Q: The target is the tRNA threonylcarbamoyladenosine biosynthesis protein TsaE from a Planctomycetaceae bacterium.

Target sequence: MPTLPSLHYMDMNTNSLTTTLHATSEADTDFIAHRFVECIPNSTTIALTGTLGAGKTRFVQGVAVALGGNASSITSPTFVICNQYPLSQNVFHLDAYRIKDEDEFLELGVDEMYLSDGYTFIEWAEKFERCLPREYIGLTIEIDSETGRTFIFSGTNKYASVLEALTAACPHLAG

Starting minibinder: MSLAEFLEKLIEKLEKGLSDEEEEEMEEELEERFGSGFDPYDFEHMLGNPDEFKKELRKVIKRLRK

A model of the two together, with the target as the first chain:
């Protein structure tokens, strides 16, 4: 434990980094998902945000395909609460919207998911922020047009080099 | 109908309430409009939390009209 209760504690919320990628098609979304998987460490949690039609499940499908999965078997977890896809790396996709409290959320086994060799996507993650890992990637997907989507990735210190690598891997989509 | 006009009508329907038939029709329209970007469970979230979704949809409409 650091004994210096100083600048380090005050810096934890000010070292967020953000990268923005612009997709104009589903092929661009698939490309971003593939590059994302190549850039992130094996044990990564993603807080996933986007309104109806933004493409949250499509992005998770892209991740699953990058890991050797079948896109047609990937569905939203809203009624199921948590889907697990056993791929070359496990993919967990949770929706916290209907979970009553922190005890119920933790009973899903999220701590084991966070420590696993896999990727944990959580919708409505802000509802149980104290139950999230200390560091995670935020992804917001916004609708720009009929086919256009903006992917906004954010992360803290640990993920700074990850987000820089992602931007470099998608130079034609950066902006 | 533009996506912005579509979303404006969706907001209006959320404010007035949808019959079961209107919900089914709207779900079909959303599937047609968004294709692979549409998840029927997002529609159920919208119906269960209309104030938050209307807020988000208004942001989208503002972007589309720029």
């Amino acid at each position: 434990m650091p004994t210096l209760p100083s600048l380090h504690y005050m810096d934890m919320n000010t070292n967020s980094l953000t990268t923005t990628l612009h997709a104009t098609s589903e092929a661009d979304t698939d490309f971003i998902a593939h590059r994302f998987v190549e850039c992130i460490p094996n044990s990564t949690t993603i807080a996933l945000t986007g309104t109806l039609g933004a493409g949250k499940t499509r992005f998770v499908q892209g991740v699953a395909v990058a890991l050797g999965g079948n896109a047609s078997s990937i569905t939203s977890p809203t009624f199921v609460i948590c889907n697990q896809y056993p791929l070359s790396q496990n993919v967990f996709h949770l929706d916290a919207y209907r979970i009553k409290d922190e005890d119920e959320f933790l009973e899903l086994g999220v701590d084991e998911m966070y420590l696993s060799d896999g990727y944990t996507f959580i919708e409505w993650a802000e509802k149980f922020e104290r139950c999230l890992p200390r560091e995670y990637i935020g992804l917001t997907i916004e609708i720009d047009s009929e086919t256009g989507r903006t992917f906004i990735f954010s992360g803290t210190n640990k993920y700074a080099s990850v987000l820089e690598a992602l931007t470099a891997a998608c130079p034609h989509l950066a902006g | 109908m533009s996506l912005a006009e579509f979303l404006e009508k969706l907001i209006e329907k959320l404010e007035k309430g949808l019959s079961d038939e209107e919900e089914e029709e709207m779900e079909e329209e959303l599937e047609e409009r968004f294709g692979s970007g549409f998840d029927p469970y997002d529609f159920e979230h919208m119906l269960g939390n209309p104030d938050e979704f209307k807020k988000e949809l208004r942001k989208v409409i503002k972007r589309l009209r720029k």

A: Every structure and outcome discussed here is a computed prediction, not a measurement.

Q: In the first trial, do the binder swaps H45D and G48L reduce predicted affinity?

A: No, predicted affinity seems steady, so the starting design remains the parent, the best design so far. In binder helix 3, His45 hydrogen-bonds to target Asp95 and rests against Tyr97 and Trp124. Asp45 keeps only the Tyr97 packing and puts a negative charge near Asp95, while position 48 only grazes the target before and after. The contacts don't explain why there is no clear cost.

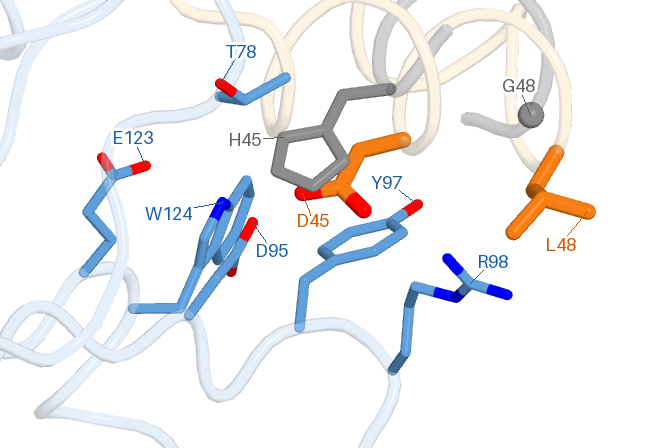
H45D and G48L near target Asp95, Tyr97 and Arg98, with old side chains gray, new ones orange and target residues blue. Each close-up shows one of several predicted models, with close polar atoms joined by dashes; the text goes by what most predictions agree on, which may be fewer bonds.

Q: Evaluate L3K, R33A and E56N: better binder, worse binder, or equivalent?

A: A far worse binder, as modelled. In the parent, Leu3 of helix 1 touches target Glu146, Arg33 of helix 2 forms a salt bridge with it, and Glu56 of helix 4 brushes target Thr51. Losing the bridge may matter, but the variant has no reliable placement and no swap is isolated.

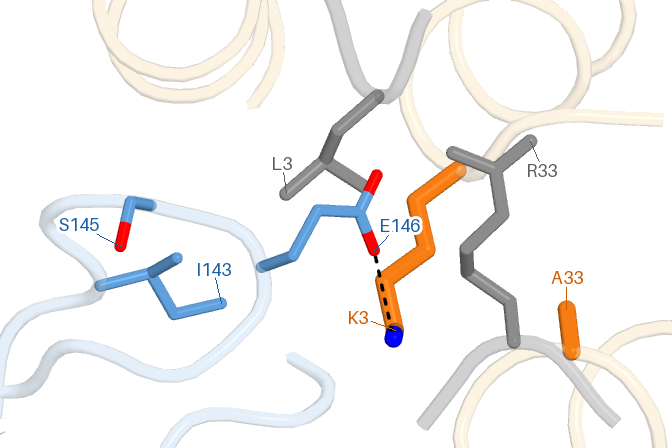
L3K and R33A near target Ser145 and Glu146.

Q: Does D39E bring about stronger predicted binding than the parent's?

A: No, computed binding about matches the parent, which stays. The longer loop side chain trades a hydrogen bond to target Ser76 for packing against Thr57, and binder Tyr41 exchanges target Phe79 for Pro77. These changes may balance out.

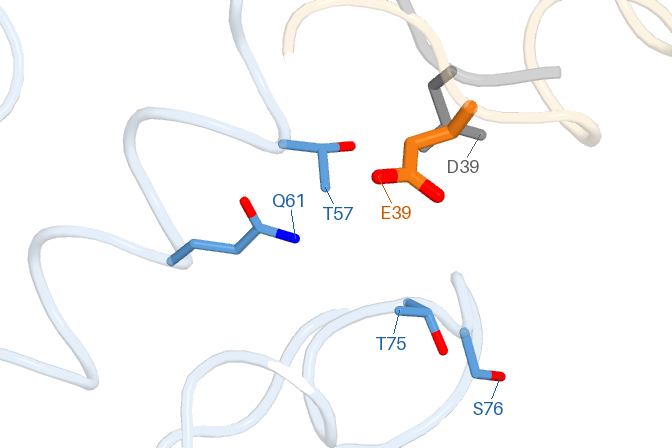
D39E near target Thr57 and Ser76.

Q: True or false: R63F weakens predicted binding.

A: True, it is predicted to be far weaker. Arg63, in binder helix 4, lies against target Glu142, pairs with its charge and hydrogen-bonds to the Ile143 backbone. Phenylalanine can make neither polar interaction, which may be why the variant cannot be placed with confidence.

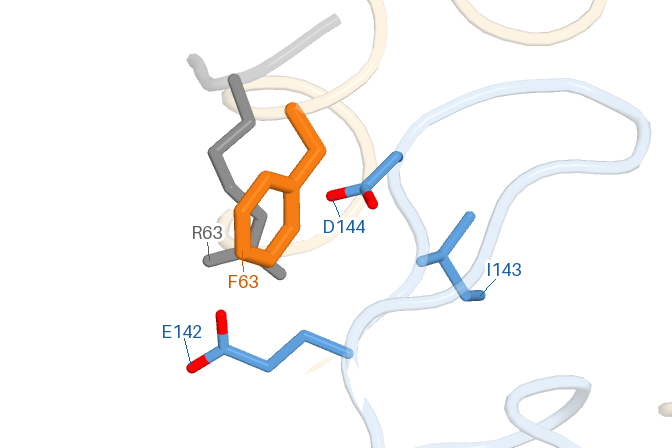
R63F laid onto the parent's pose, near target Glu142, Ile143 and Asp144.

Q: Do G37L and R63H lower the expected affinity?

A: Yes, expected affinity drops, and the bound arrangement is uncertain. The binder's loop residue Gly37 skims target Gly53, Ala54 and Gly55, where leucine may fit poorly. Histidine is shorter than arginine and mostly uncharged, so it probably loses the bridge to target Glu142. Either swap could be responsible.

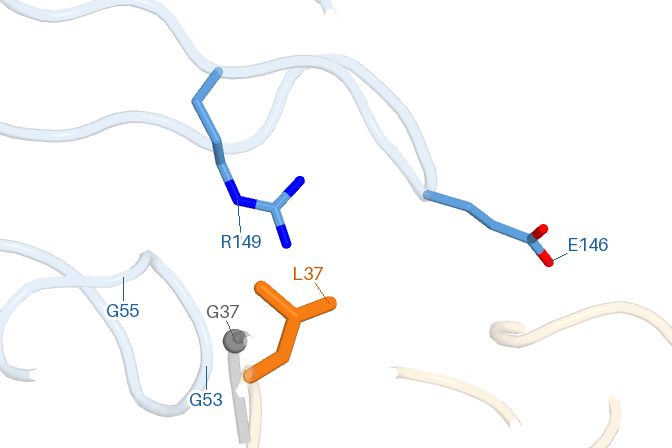
G37L near target Gly53, Gly55 and Arg149.

Q: How does R63K rate: better, worse, or equivalent?

A: Equivalent in the predictions, and the parent keeps arginine. Lysine retains the salt bridge to target Glu142 without the packing or backbone hydrogen bond. That suggests positive charge is what matters most here.

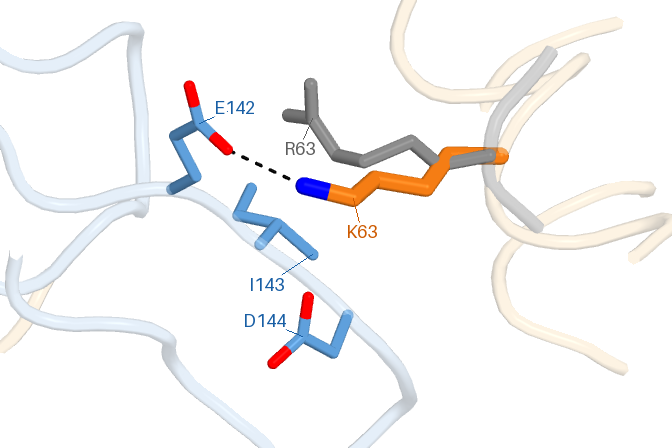
R63K near target Glu142 and Ile143.

Q: Do F34S, Y41I and R63K together strengthen modelled binding?

A: No, modelled binding weakens, with no dependable pose. Binder Phe34, in helix 2, covers target Leu52, Gly53 and Ile143, while binder Tyr41, in helix 3, lies along target Ser76, Thr78 and Phe79. Since R63K alone is tolerated, losing one or both rings is the likely cause.

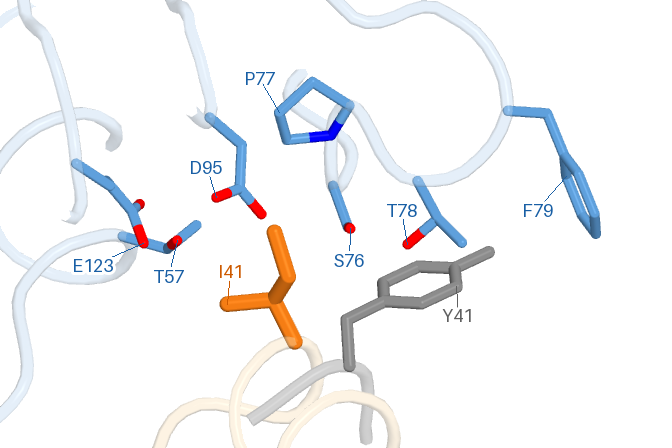
Y41I near target Ser76, Thr78 and Phe79.

Q: True or false: D42E makes for a weaker predicted binder.

A: False, it is predicted to bind far more strongly and becomes the parent. Asp42, in binder helix 3, forms a salt bridge with target Lys56. Glu42 instead hydrogen-bonds to target Trp124, still touching Leu52 and still near the like charge of Glu123.

The whole pose shifts. Binder Phe34 gains a backbone hydrogen bond to target Arg149, and binder Arg33 settles against target Glu146, while binder Leu30 loses its packing and Ser36 its hydrogen bonds. The extra carbon may allow a better overall fit.

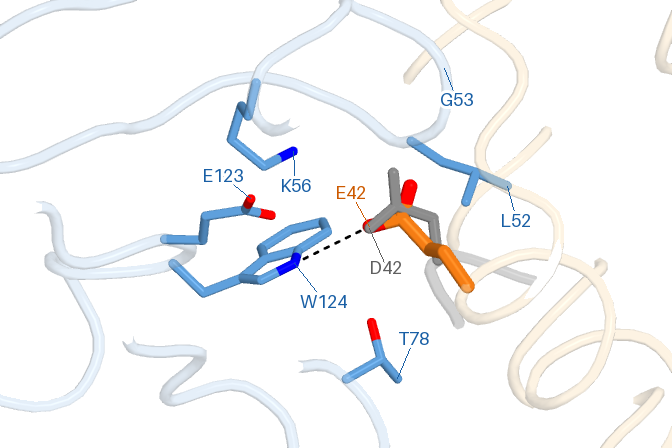
D42E near target Leu52, Lys56, Glu123 and Trp124.

Q: Do G37Y and N49H reduce computed affinity?

A: No, computed affinity rises, and both loop swaps carry forward. Where glycine made only glancing contact, Tyr37 nestles among target Glu26, Thr29, Gly55, Arg58, Thr147 and Arg149, hydrogen-bonding to Thr29 and the Ser25 backbone. Binder Asn49 had no consistent partner, but His49 packs and hydrogen-bonds with target Tyr97. Both plausibly help by engaging underused surface, though their shares can't be separated.

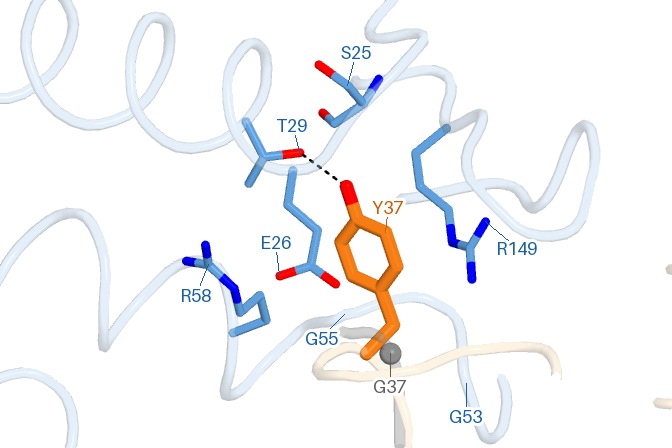
G37Y near target Ser25, Glu26, Thr29, Arg58 and Arg149.

Q: Evaluate F34V with E56Y: better, worse, or equivalent?

A: Far worse, by prediction. In the parent, Phe34 presses against target Gly53, Ile143 and Glu146, whereas valine hardly reaches the surface. Binder Tyr56 keeps glutamate's contact with target Thr51 and adds Trp124. A gap left by the Phe34 ring is a plausible cause, but E56Y may contribute.

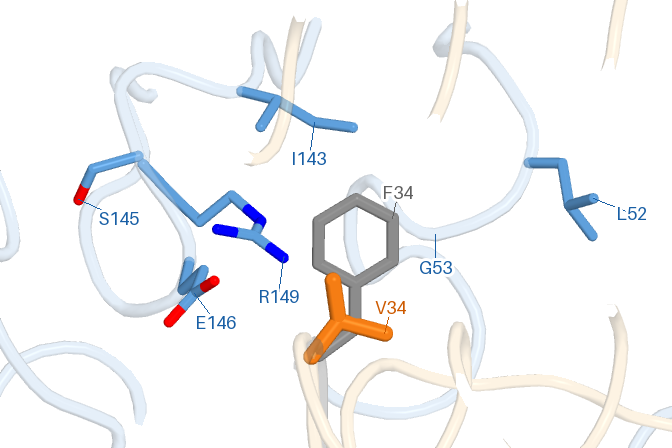
F34V near target Gly53, Ile143 and Glu146.

Q: Does E52W give stronger predicted binding than the parent's?

A: No, predicted binding is about level, so Glu52 stays in binder helix 4. Tryptophan gives up a hydrogen bond to target Tyr97 but still touches Trp124. Binder Met46 also meets target Leu52, perhaps offsetting the loss.

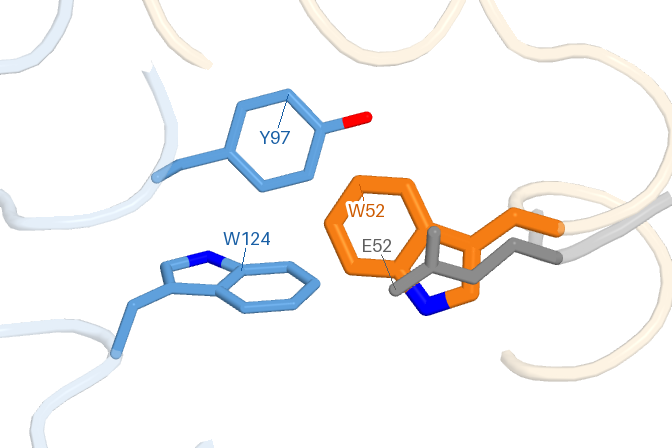
E52W near target Tyr97 and Trp124.

Q: True or false: F43R, E44W and E52D weaken modelled binding.

A: True, modelled binding is far weaker. In binder helix 3, Phe43 sits against target Leu52, while arginine finds no lasting contact. Binder Trp44 still touches target Phe79, and binder Asp52 keeps the hydrogen bond to target Tyr97 but loses Trp124. Replacing a hydrophobic contact with a charge is a likely problem, though no swap is tested alone.

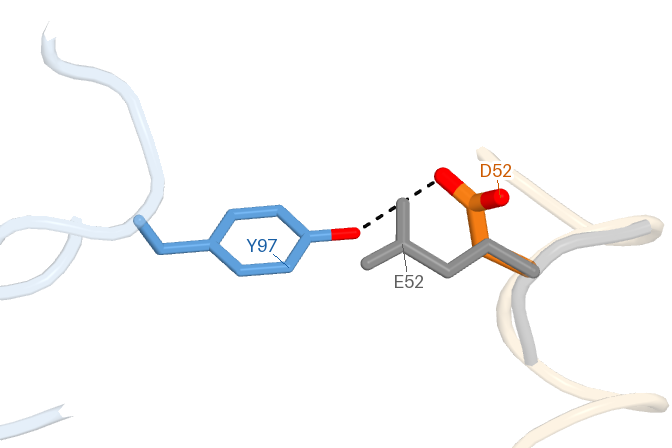
E52D near target Tyr97, with the parent laid onto the new pose.

Q: Do R33Y and E56Y reduce predicted affinity?

A: Yes, predicted affinity falls. Binder Tyr33 still leans on target Glu146 but cannot replace arginine's salt bridge. Binder Tyr56 again adds target Trp124 to its Thr51 contact. The lost charge may be the cost, yet both trials containing E56Y fare poorly, so it remains suspect too.

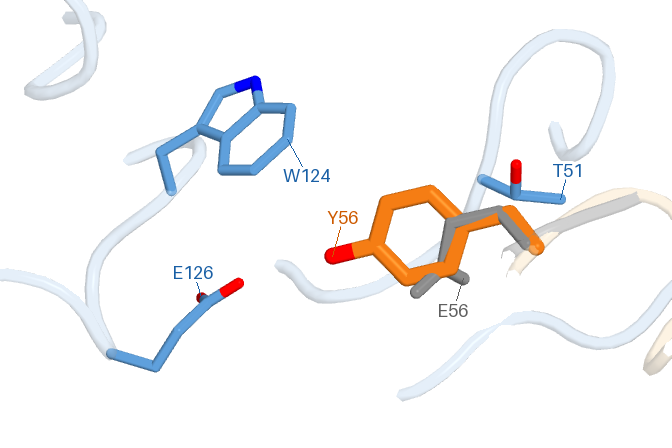
E56Y near target Thr51 and Trp124.

Q: Evaluate S36G, H45R and E56D: better, worse, or equivalent?

A: A better binder, as computed, and the new parent. His45 in the previous parent just rests on target Thr78 and Tyr97. Arg45 keeps both contacts and adds a salt bridge to target Asp95. Binder Gly36 loses serine's side-chain hydrogen bond to target Glu26 but keeps the backbone one, and binder Asp56 still touches target Thr51. The new bridge is an appealing explanation, but the gain belongs to the three swaps together.

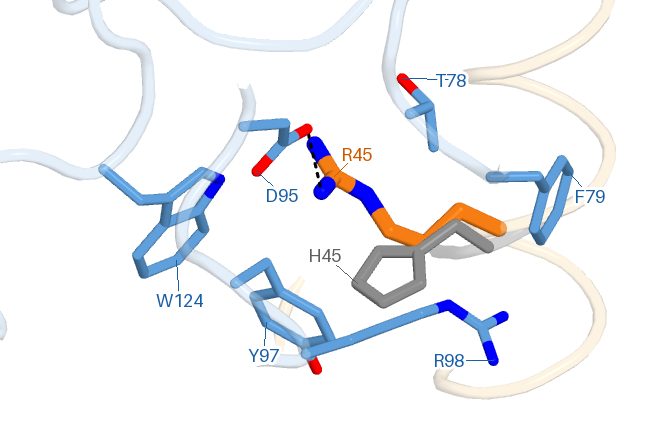
H45R near target Thr78, Asp95 and Tyr97.

Q: Do R33K and G48E bring stronger expected binding?

A: No, expected binding roughly matches the parent, so neither is kept. Binder Lys33 preserves the packing and salt bridge with target Glu146. Binder Glu48 pairs with target Arg98, where glycine had no regular partner. Lost packing by binder Phe34 and Met46 may cancel that gain.

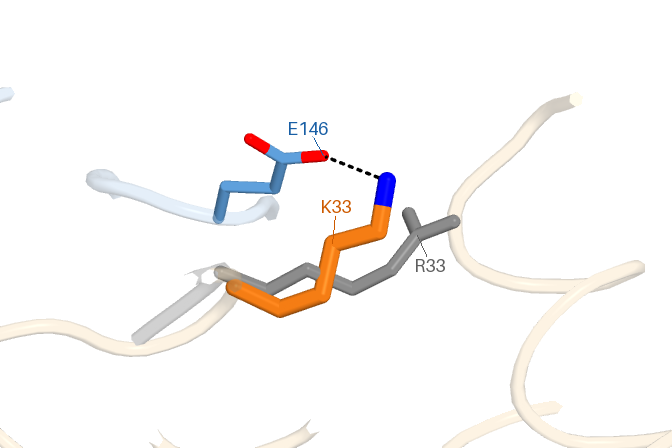
R33K beside target Glu146.

Q: Which design comes out best overall?

A: The one carrying S36G, G37Y, D42E, H45R, N49H and E56D. It is predicted to bind far better than the start, with a confidently modelled interface.

Final sequence: MSLAEFLEKLIEKLEKGLSDEEEEEMEEELEERFGGYFDPYEFERMLGHPDEFKKDLRKVIKRLRK

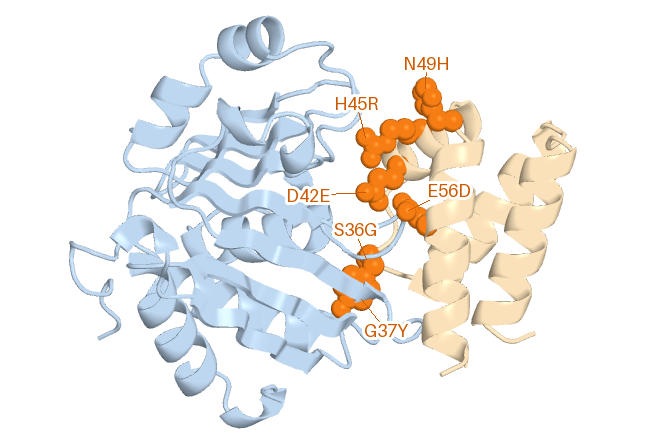
The final complex, with the target pale blue, the binder pale orange and side chains that differ from the start as orange spheres.

Q: What does this target want from a binder?

A: The predictions favor glutamate at binder position 42, beside target Leu52 and Lys56, the only gain traced to a single swap. They also favor positive charges facing the target's acids: binder position 63 at Glu142 and, less certainly, 33 at Glu146 and 45 at Asp95. Lysine appears acceptable at 63 and 33.

Aromatic side chains seem to carry much of the packing, though the evidence comes from combined swaps. The favored binder has Phe34 on target Gly53 and Ile143, Phe43 on target Leu52, Tyr41 along target Thr78 and Phe79, Tyr37 by target Thr29 and Arg58, and His49 on target Tyr97.

The predictions argue against removing the charge at binder position 63 and, more tentatively, against a neutral residue at 33, smaller side chains at 34 or 41, arginine at 43 or tyrosine at 56.